Interviewer: The target is a phosphoribosylglycinamide formyltransferase from Acidobacteriota, possibly just one domain of it.

Its sequence is: MPVEKTILKNLRRICLALPGATETLTWGHPTFQVAGKTFSVLEVYKGELGVCMKVEKELQDIFLEDSRFFRTPYIGKHGWVTLRVYAACLDWKEIAQLIRGSYRLVRPEKLPVPKARRIVR

The starting binder, a 69-residue miniprotein, is: GPEERSRERLAELLALLQEITDPEDRREMVSFIKQFAVLRVLPEYDALGEVGEAAMAFAARALERQRRQ

This is the structural model for those sequences.
């Protein structure tokens, strides 16, 4: 199985388990969205397969000190980083946490699940 | 509250990173700070506290090793 298909299969498992997440294509790249907003993309940039994810903008430079990450082209100024996934040792626990973080940063706040408490009178 | 405390802890960790010069220790400290950053966003406050304390302890040891070199 091509490496890209294996990576995409794992990304779908993680991304599509998130509430309201959907998959589409952006310029031919598998793209995962919530409420129409992108929280992850699997893309090839200059021959490198990567997963694009949002982090807090103020902390972006810390992620970039890790050579597995680079600033996502065009949208990097908004806190986007790309993790190189062709690396010999992929950590899917790390990737899942990063994706959940990106999803949380992107998801609209106005859709909280109400806390339902039964009142016994 | 927890958000304010986590922001203060993050500032502490970033300041300690600036004092660490050993490349291997910097990589480990960066790894701690990345974990902390993600946990703040989720948020998972129990895990956040644990990672924050582990990062502080690591930084203290790294700086002591640096002083002894």
């Amino acid at each position: 199985m091509p490496v890209e298909k294996t990576i995409l299969k794992n990304l779908r498992r993680i991304c599509l388990a998130l509430p309201g997440a959907t998959e589409t294509l952006t310029w031919g790249h598998p793209t995962f969205q919530v409420a129409g907003k992108t929280f992850s993309v699997l893309e090839v940039y200059k021959g490198e397969l990567g997963v694009c994810m949002k982090v807090e903008k103020e902390l972006q430079d810390i992620f970039l000190e890790d050579s597995r990450f680079f600033r996502t082209p065009y949208i990097g100024k908004h806190g986007w980083v790309t993790l190189r996934v062709y690396a010999a040792c992929l950590d899917w626990k790390e990737i899942a946490q990063l994706i959940r973080g990106s999803y949380r940063l992107v998801r609209p706040e106005k859709l909280p699940v109400p806390k339902a408490r039964r009142i016994v009178r | 509250g927890p958000e304010e405390r986590s922001r203060e802890r993050l500032a502490e960790l970033l300041a300690l990173l600036q004092e660490i010069t050993d490349p291997e220790d910097r990589r480990e400290m960066v790894s701690f700070i990345k974990q902390f950053a993600v946990l703040r966003v989720l948020p998972e406050y129990d895990a956040l506290g644990e990672v924050g304390e582990a990062a502080m302890a690591f930084a203290a040891r790294a700086l002591e090793r640096q002083r002894r070199q």

What is the site like?

Designer: It is mostly helical. The target offers hydrophobic L59, I62, F63, L98 and L105 among charged residues such as E56, E65, D66, R68, R100 and R104. The binder meets it chiefly with its second helix, helped by the first. Every structure and outcome here is computed, and none is measured.

Interviewer: The first mutant carries V38H, V41Y and L42W in the binder's second helix. V38 rests against target F63, Q97 and L98, V41 against E56, G101, R104 and L105, and L42 against R100. Do these replacements damage binding?

Designer: They do; predicted binding suffers badly. The binder shifts, and although Y41 hydrogen-bonds to target E56 and W42 reaches target L18, H38 keeps only Q97. Losing the hydrophobic fit against F63 and L98 may outweigh those gains.

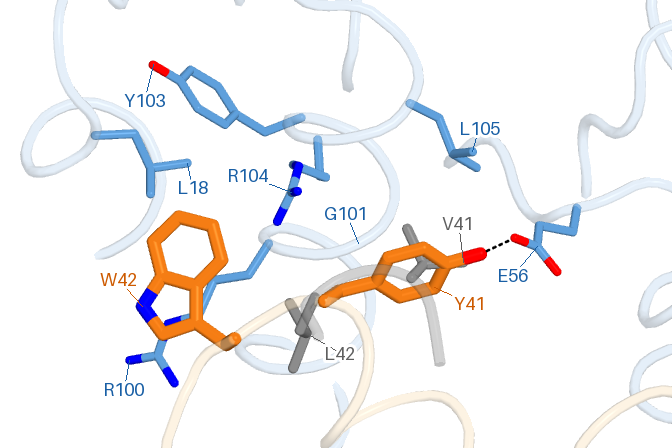
Binder replacements V41Y and L42W near target L18, E56, R100 and R104, with old side chains gray, new ones orange and target residues blue. The close-ups each come from a single predicted structure, whose polar contacts are dashed; a bond that most other predictions lack is treated as absent in the text.

Interviewer: Take K34W, A37L and L39D. Binder K34 lies on target F63 and pairs with D66, close to the like-charged R68. A37 touches F63, and L39 grazes Q97. Does the target get a stronger partner?

Designer: No, a far weaker one is predicted, with no reliable placement. Two larger side chains may crowd F63, though the new aspartate could also contribute.

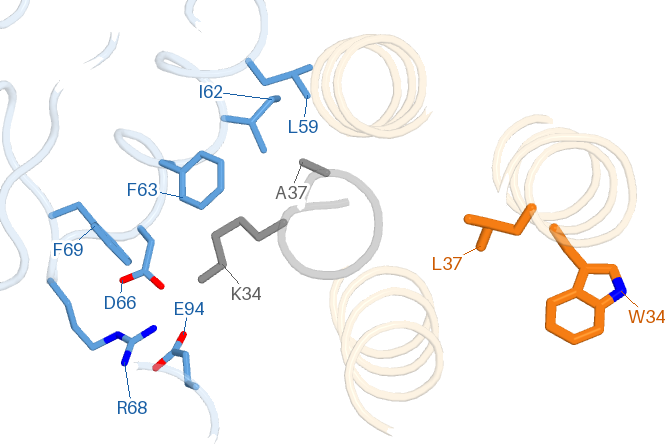
K34W and A37L, overlaid on the earlier pose, near target F63, D66 and R68.

Interviewer: Suppose I33V and K34Q are the only differences, shortening a contact with target I62 and removing the salt bridge to D66. Does binding remain the same?

Designer: No, it is expected to decrease. V33 still touches I62, and Q34 hydrogen-bonds to D66 and the I62 backbone. Binder L42 loses its backbone bond to target R104, but the contacts don't clearly explain the drop.

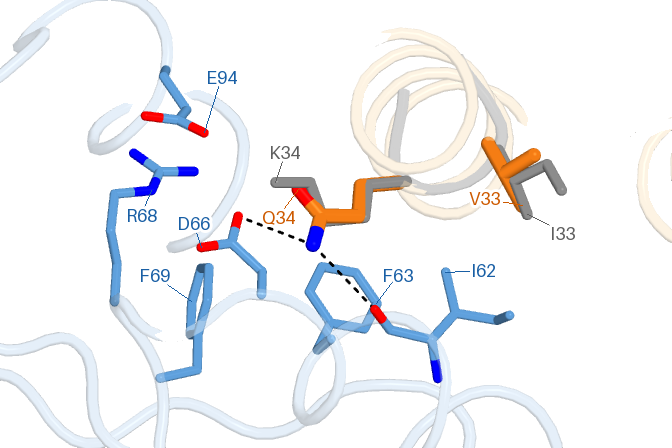
K34Q and I33V beside target I62, F63 and D66.

Interviewer: Do L17S, R26D and E44P harm binding? Binder L17 brushes target I62 and E65, R26 forms a salt bridge with E65, and E44, in a loop, just reaches R100.

Designer: They do, severely, in a prediction that finds no dependable pose. D26 would face E65 with the same charge, a plausible cause, though serine and proline might also unsettle the binder's fold.

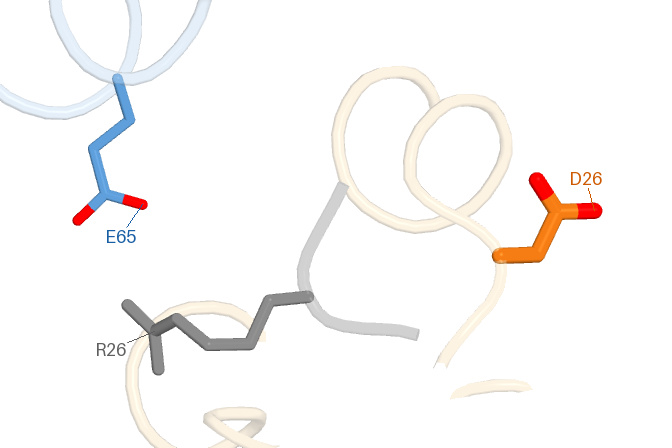
R26D, overlaid on the earlier pose, with target E65.

Interviewer: Do L10E, L14Y and R40K make a stronger partner? The first-helix leucines cover target L59 and I62 respectively, and R40 pairs with E56.

Designer: No, a much weaker one by prediction, and its position is uncertain. I suspect a charge and a bulky ring suit that hydrophobic patch poorly, but the lysine's effect can't be separated out.

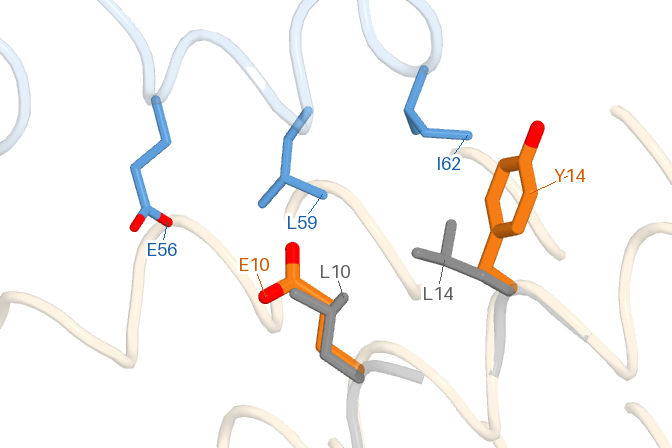
L10E and L14Y, overlaid on the earlier pose, near target L59 and I62.

Interviewer: With only L10F and A37G, at the contacts with target L59 and F63, is binding unchanged?

Designer: No, computed binding falls steeply, and no convincing complex emerges. Phenylalanine may fit poorly where leucine sits, and glycine tends to loosen a helix.

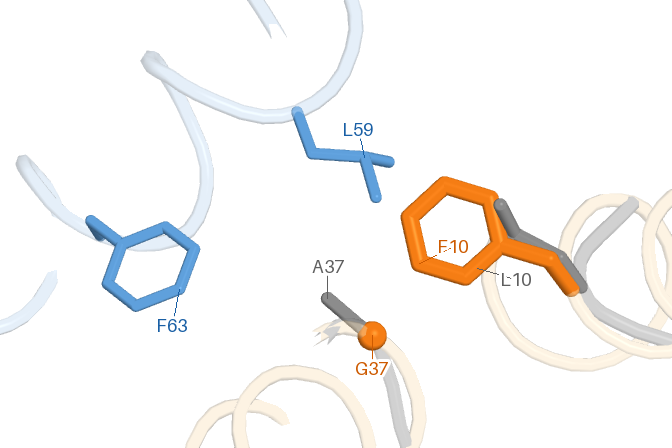
L10F and A37G, overlaid on the earlier pose, near target L59 and F63.

Interviewer: Consider K34Q with Q35R and A47E. K34 pairs with target D66, while Q35 and third-helix A47 have no lasting target contact. Does this damage binding?

Designer: It doesn't; predicted binding improves, and all three replacements carry forward. Q34 hydrogen-bonds to D66 and the I62 backbone, without a positive charge beside R68. R35 and E47 make no steady contact. Since K34Q also appears in a weaker mutant, I can credit only the combination.

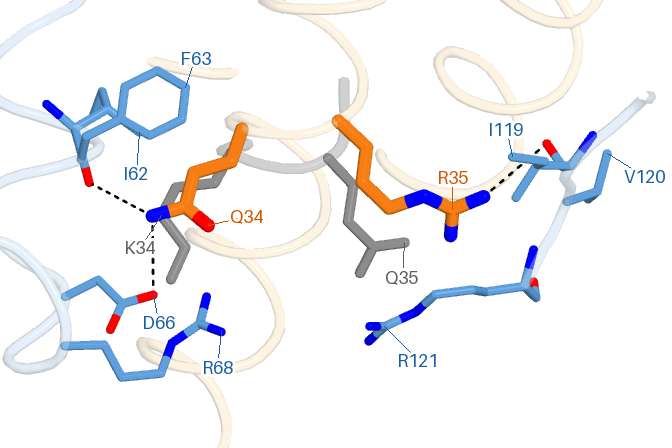
K34Q and Q35R with target I62, F63, D66 and R68.

Interviewer: Does Q34F, with the reversion R35Q, give a stronger partner than the best design so far? Q34 holds those hydrogen bonds, and R35 has no regular partner.

Designer: No, the prediction is far weaker, without a trustworthy pose. Phenylalanine cannot make glutamine's side-chain hydrogen bonds and may be too bulky, though the reversion could matter too.

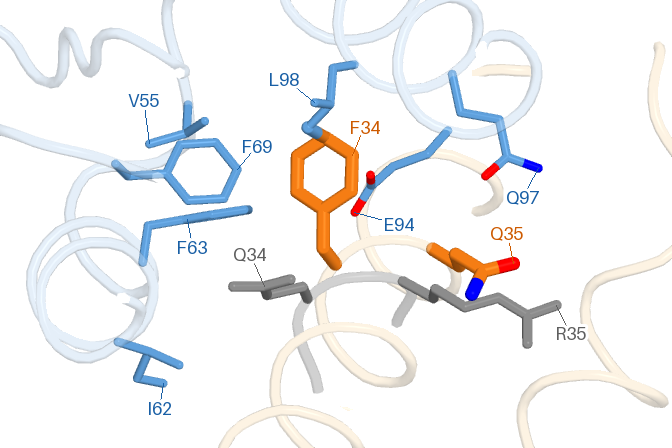
Q34F and R35Q near target I62, F63 and F69.

Interviewer: Neither binder E3, in the first helix, nor S31, in the second, steadily touches the target. With E3R and S31Q, does binding stay the same?

Designer: No, it is predicted to increase, and both are kept. R3 makes no steady contact, and Q31 only skims target D66 and R68. However, binder Q34 gains a hydrogen bond to R68, and binder E47 a salt bridge to K93, so the benefit may be indirect.

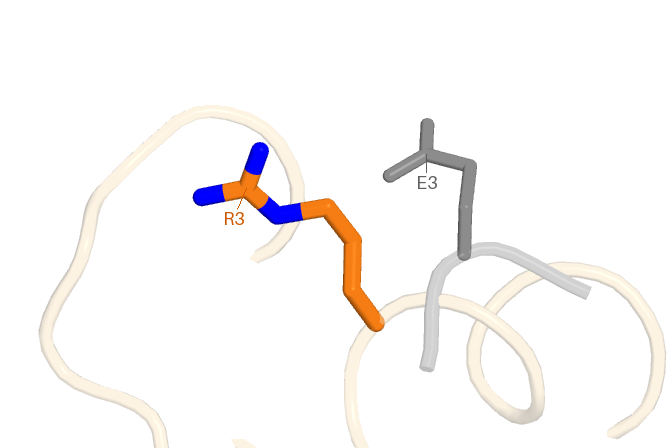
E3R, with the old binder overlaid on the new pose and no target residue close enough to draw.

Interviewer: Do Q31W, Q34Y and V41H hurt binding? Q31 skims target D66 and R68, Q34 bonds to both and to the I62 backbone, and V41 sits against E56 and G101.

Designer: They do; modelled binding suffers greatly. The binder adopts a different pose, with W31 and Y34 against target F63, Q97 and L98, and H41 bonded to E56. The rings find contacts, but apparently at the expense of the network around D66 and R68.

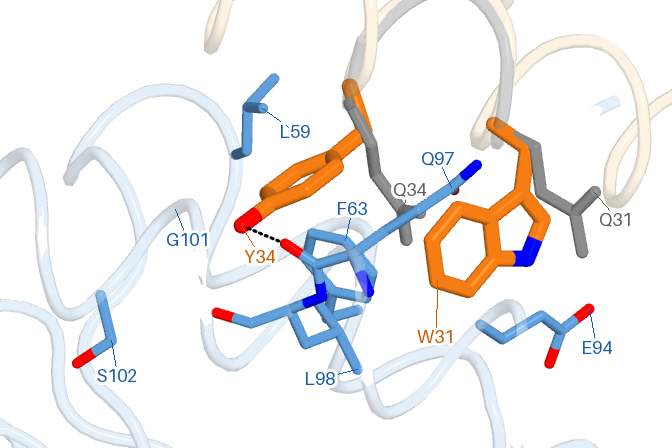
Q34Y and Q31W, with the old binder overlaid on the new pose, near target F63, E94, Q97 and L98.

Interviewer: What about Q18R and P43E? Binder Q18, in the first helix, has no stable contact, and loop residue P43 grazes target R100 and R104. Is this a stronger partner?

Designer: Yes, a stronger one is predicted, and both replacements stay. R18 finds no steady partner, E43 lightly touches R104, and binder L42 gains contact with target G101. An acidic loop plausibly suits the nearby arginines, but the contacts explain little.

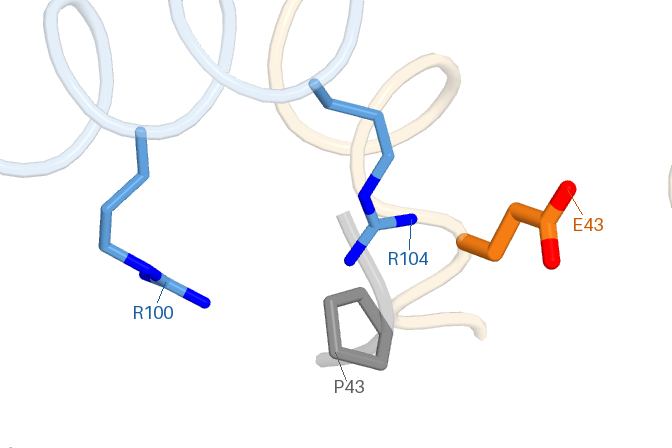
P43E beside target R100 and R104.

Interviewer: Binder V30 lies against target I62 and E65, and R40 pairs with E56. Would V30Y and R40Q leave binding as it is?

Designer: No, it is expected to drop sharply. Y30 keeps the same neighbors, but Q40 hardly reaches E56, and binder R26 loses its salt bridge to E65. Losing both charge pairs is the likely cost.

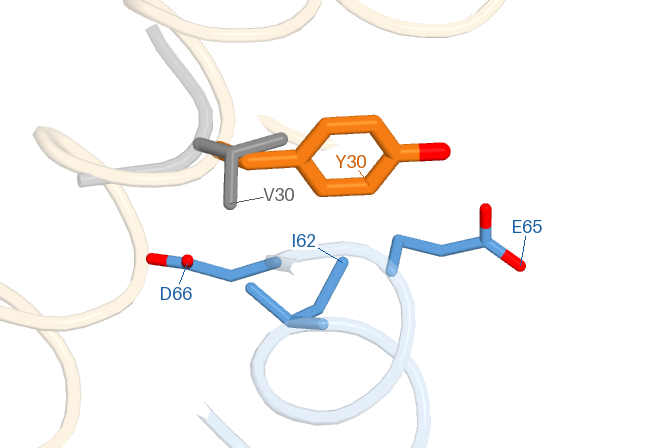
V30Y near target I62, E65 and D66.

Interviewer: Do L14F, A37L and V38A impair binding? L14 covers target I62, A37 now brushes E56 and L59, and V38 nestles against F63, Q97 and L98.

Designer: They do; predicted binding is far worse, with no settled pose. Adding bulk at two positions while trimming it at a third probably spoils the close fit.

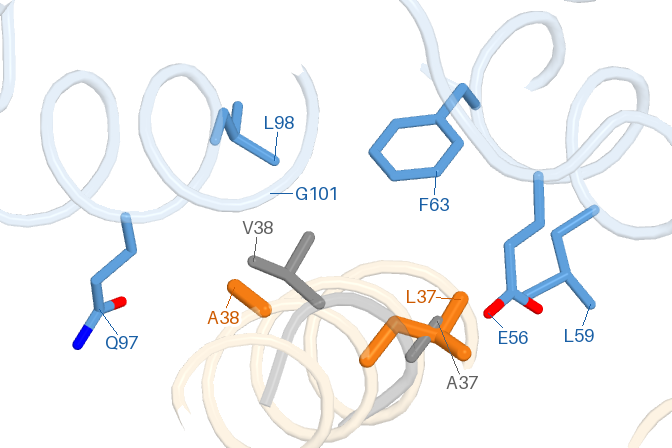
V38A and A37L near target L59, F63, Q97 and L98.

Interviewer: Try I33V with D46E. Binder I33 touches target I62, and third-helix D46 has no consistent contact. Does the target gain a stronger partner?

Designer: No, a roughly equivalent one in the prediction, so neither is kept. V33 still reaches I62, and E46 makes no steady contact. The shorter hydrophobic side chain seems adequate in this setting.

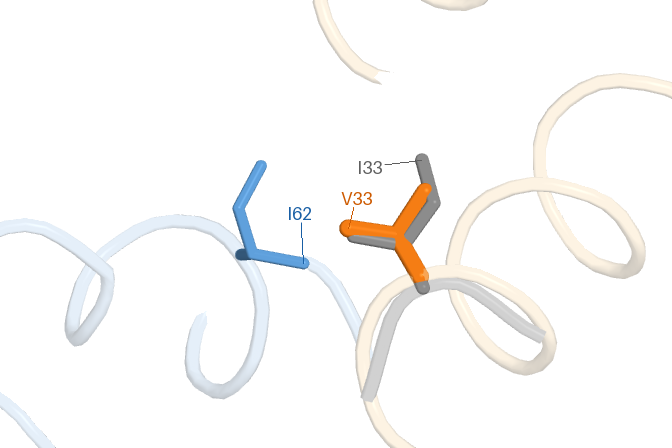
I33V beside target I62.

Interviewer: Binder L17 only brushes target I62 and E65, while R40 pairs with E56. Is binding the same with L17F and R40E?

Designer: No, computed binding decreases. F17 makes fuller contact with I62 and E65, but E40 puts a negative charge beside E56. New salt bridges, from binder R7 to E56 and binder E43 to R104, may partly offset that repulsion.

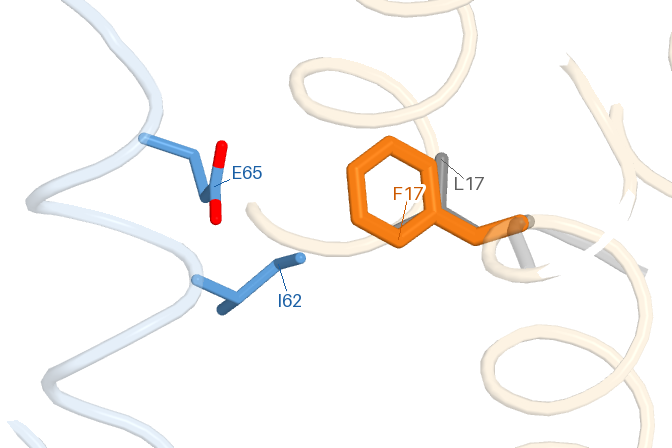
L17F beside target I62 and E65.

Interviewer: Do V30N, Q34W and A37R damage binding? V30 touches target I62 and E65, Q34 bonds to D66, R68 and the I62 backbone, and A37 grazes E56 and L59.

Designer: They do, heavily, and the prediction cannot place the binder with confidence. Asparagine gives up hydrophobic character, while tryptophan and arginine probably need more room than this face allows.

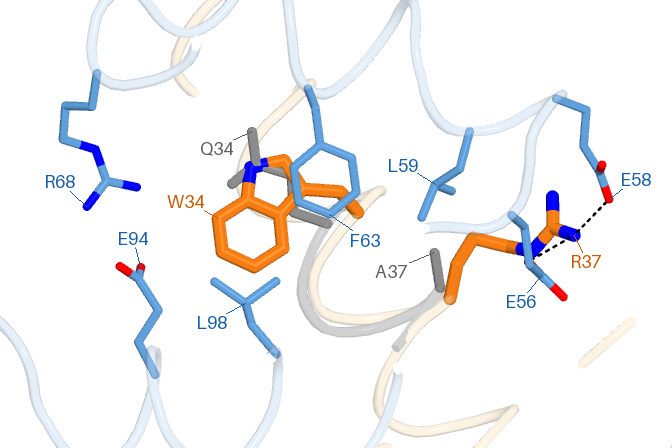
Q34W and A37R near target E56, L59, F63 and R68.

Interviewer: Do E8R, Q34L and E50Q make a stronger partner? Binder E8 and E50 have no steady contacts, and Q34 holds the same hydrogen bonds.

Designer: No, a weaker one is predicted. L34 nestles among target I62, F63, D66 and F69 but loses those bonds, and binder V30 and I33 lose touch with I62. R8 and Q50 find no partners, so position 34 is the likeliest cause.

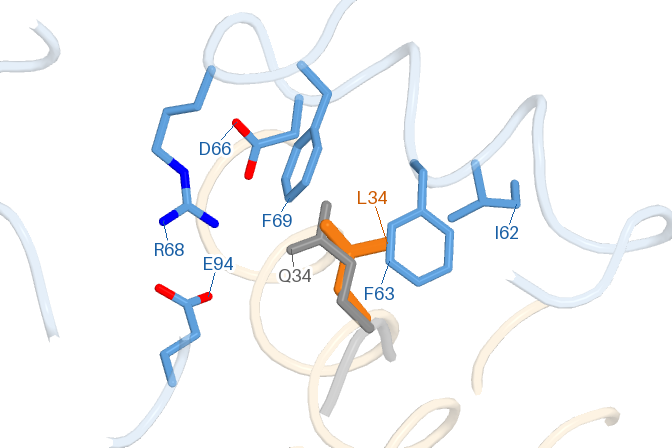
Q34L among target I62, F63, D66 and F69.

Interviewer: Which design comes out best overall?

Designer: The one carrying E3R, Q18R, S31Q, K34Q, Q35R, P43E and A47E. Its modelled interface is confident, and it is predicted to bind far better than the start.

Its sequence is: GPRERSRERLAELLALLREITDPEDRREMVQFIQRFAVLRVLEEYDELGEVGEAAMAFAARALERQRRQ

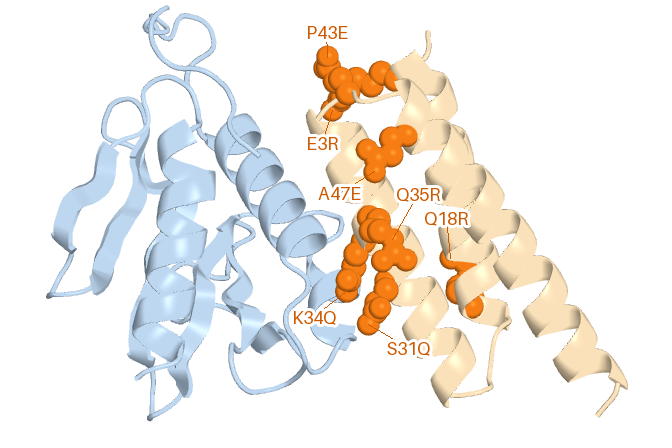
The final complex, with the target pale blue, the binder pale orange and side chains that differ from the start as orange spheres.

Interviewer: So what does this target want from a binder?

Designer: The predictions favor keeping a close-fitting aliphatic surface: binder L10 on target L59; L14, V30 and isoleucine or valine at 33 on I62; V38 on F63 and L98; and V41 and L42 around G101. Alanine appears to suit position 37. At 34, they favor glutamine, which can hydrogen-bond to D66, R68 and the I62 backbone.

Around that center, they favor complementary charge: binder R26 facing target E65, R40 facing E56, and an acidic loop near the target's arginines, with E44 paired to R100. Binder E47 adds a hydrogen bond to Q97.

They disfavor aromatic rings or leucine at 34, extra bulk at 37, and acids facing E56 or E65. The gains come with polar replacements, mostly at or beyond the interface's edge. Because every mutant combines replacements, these preferences for single positions remain inferences.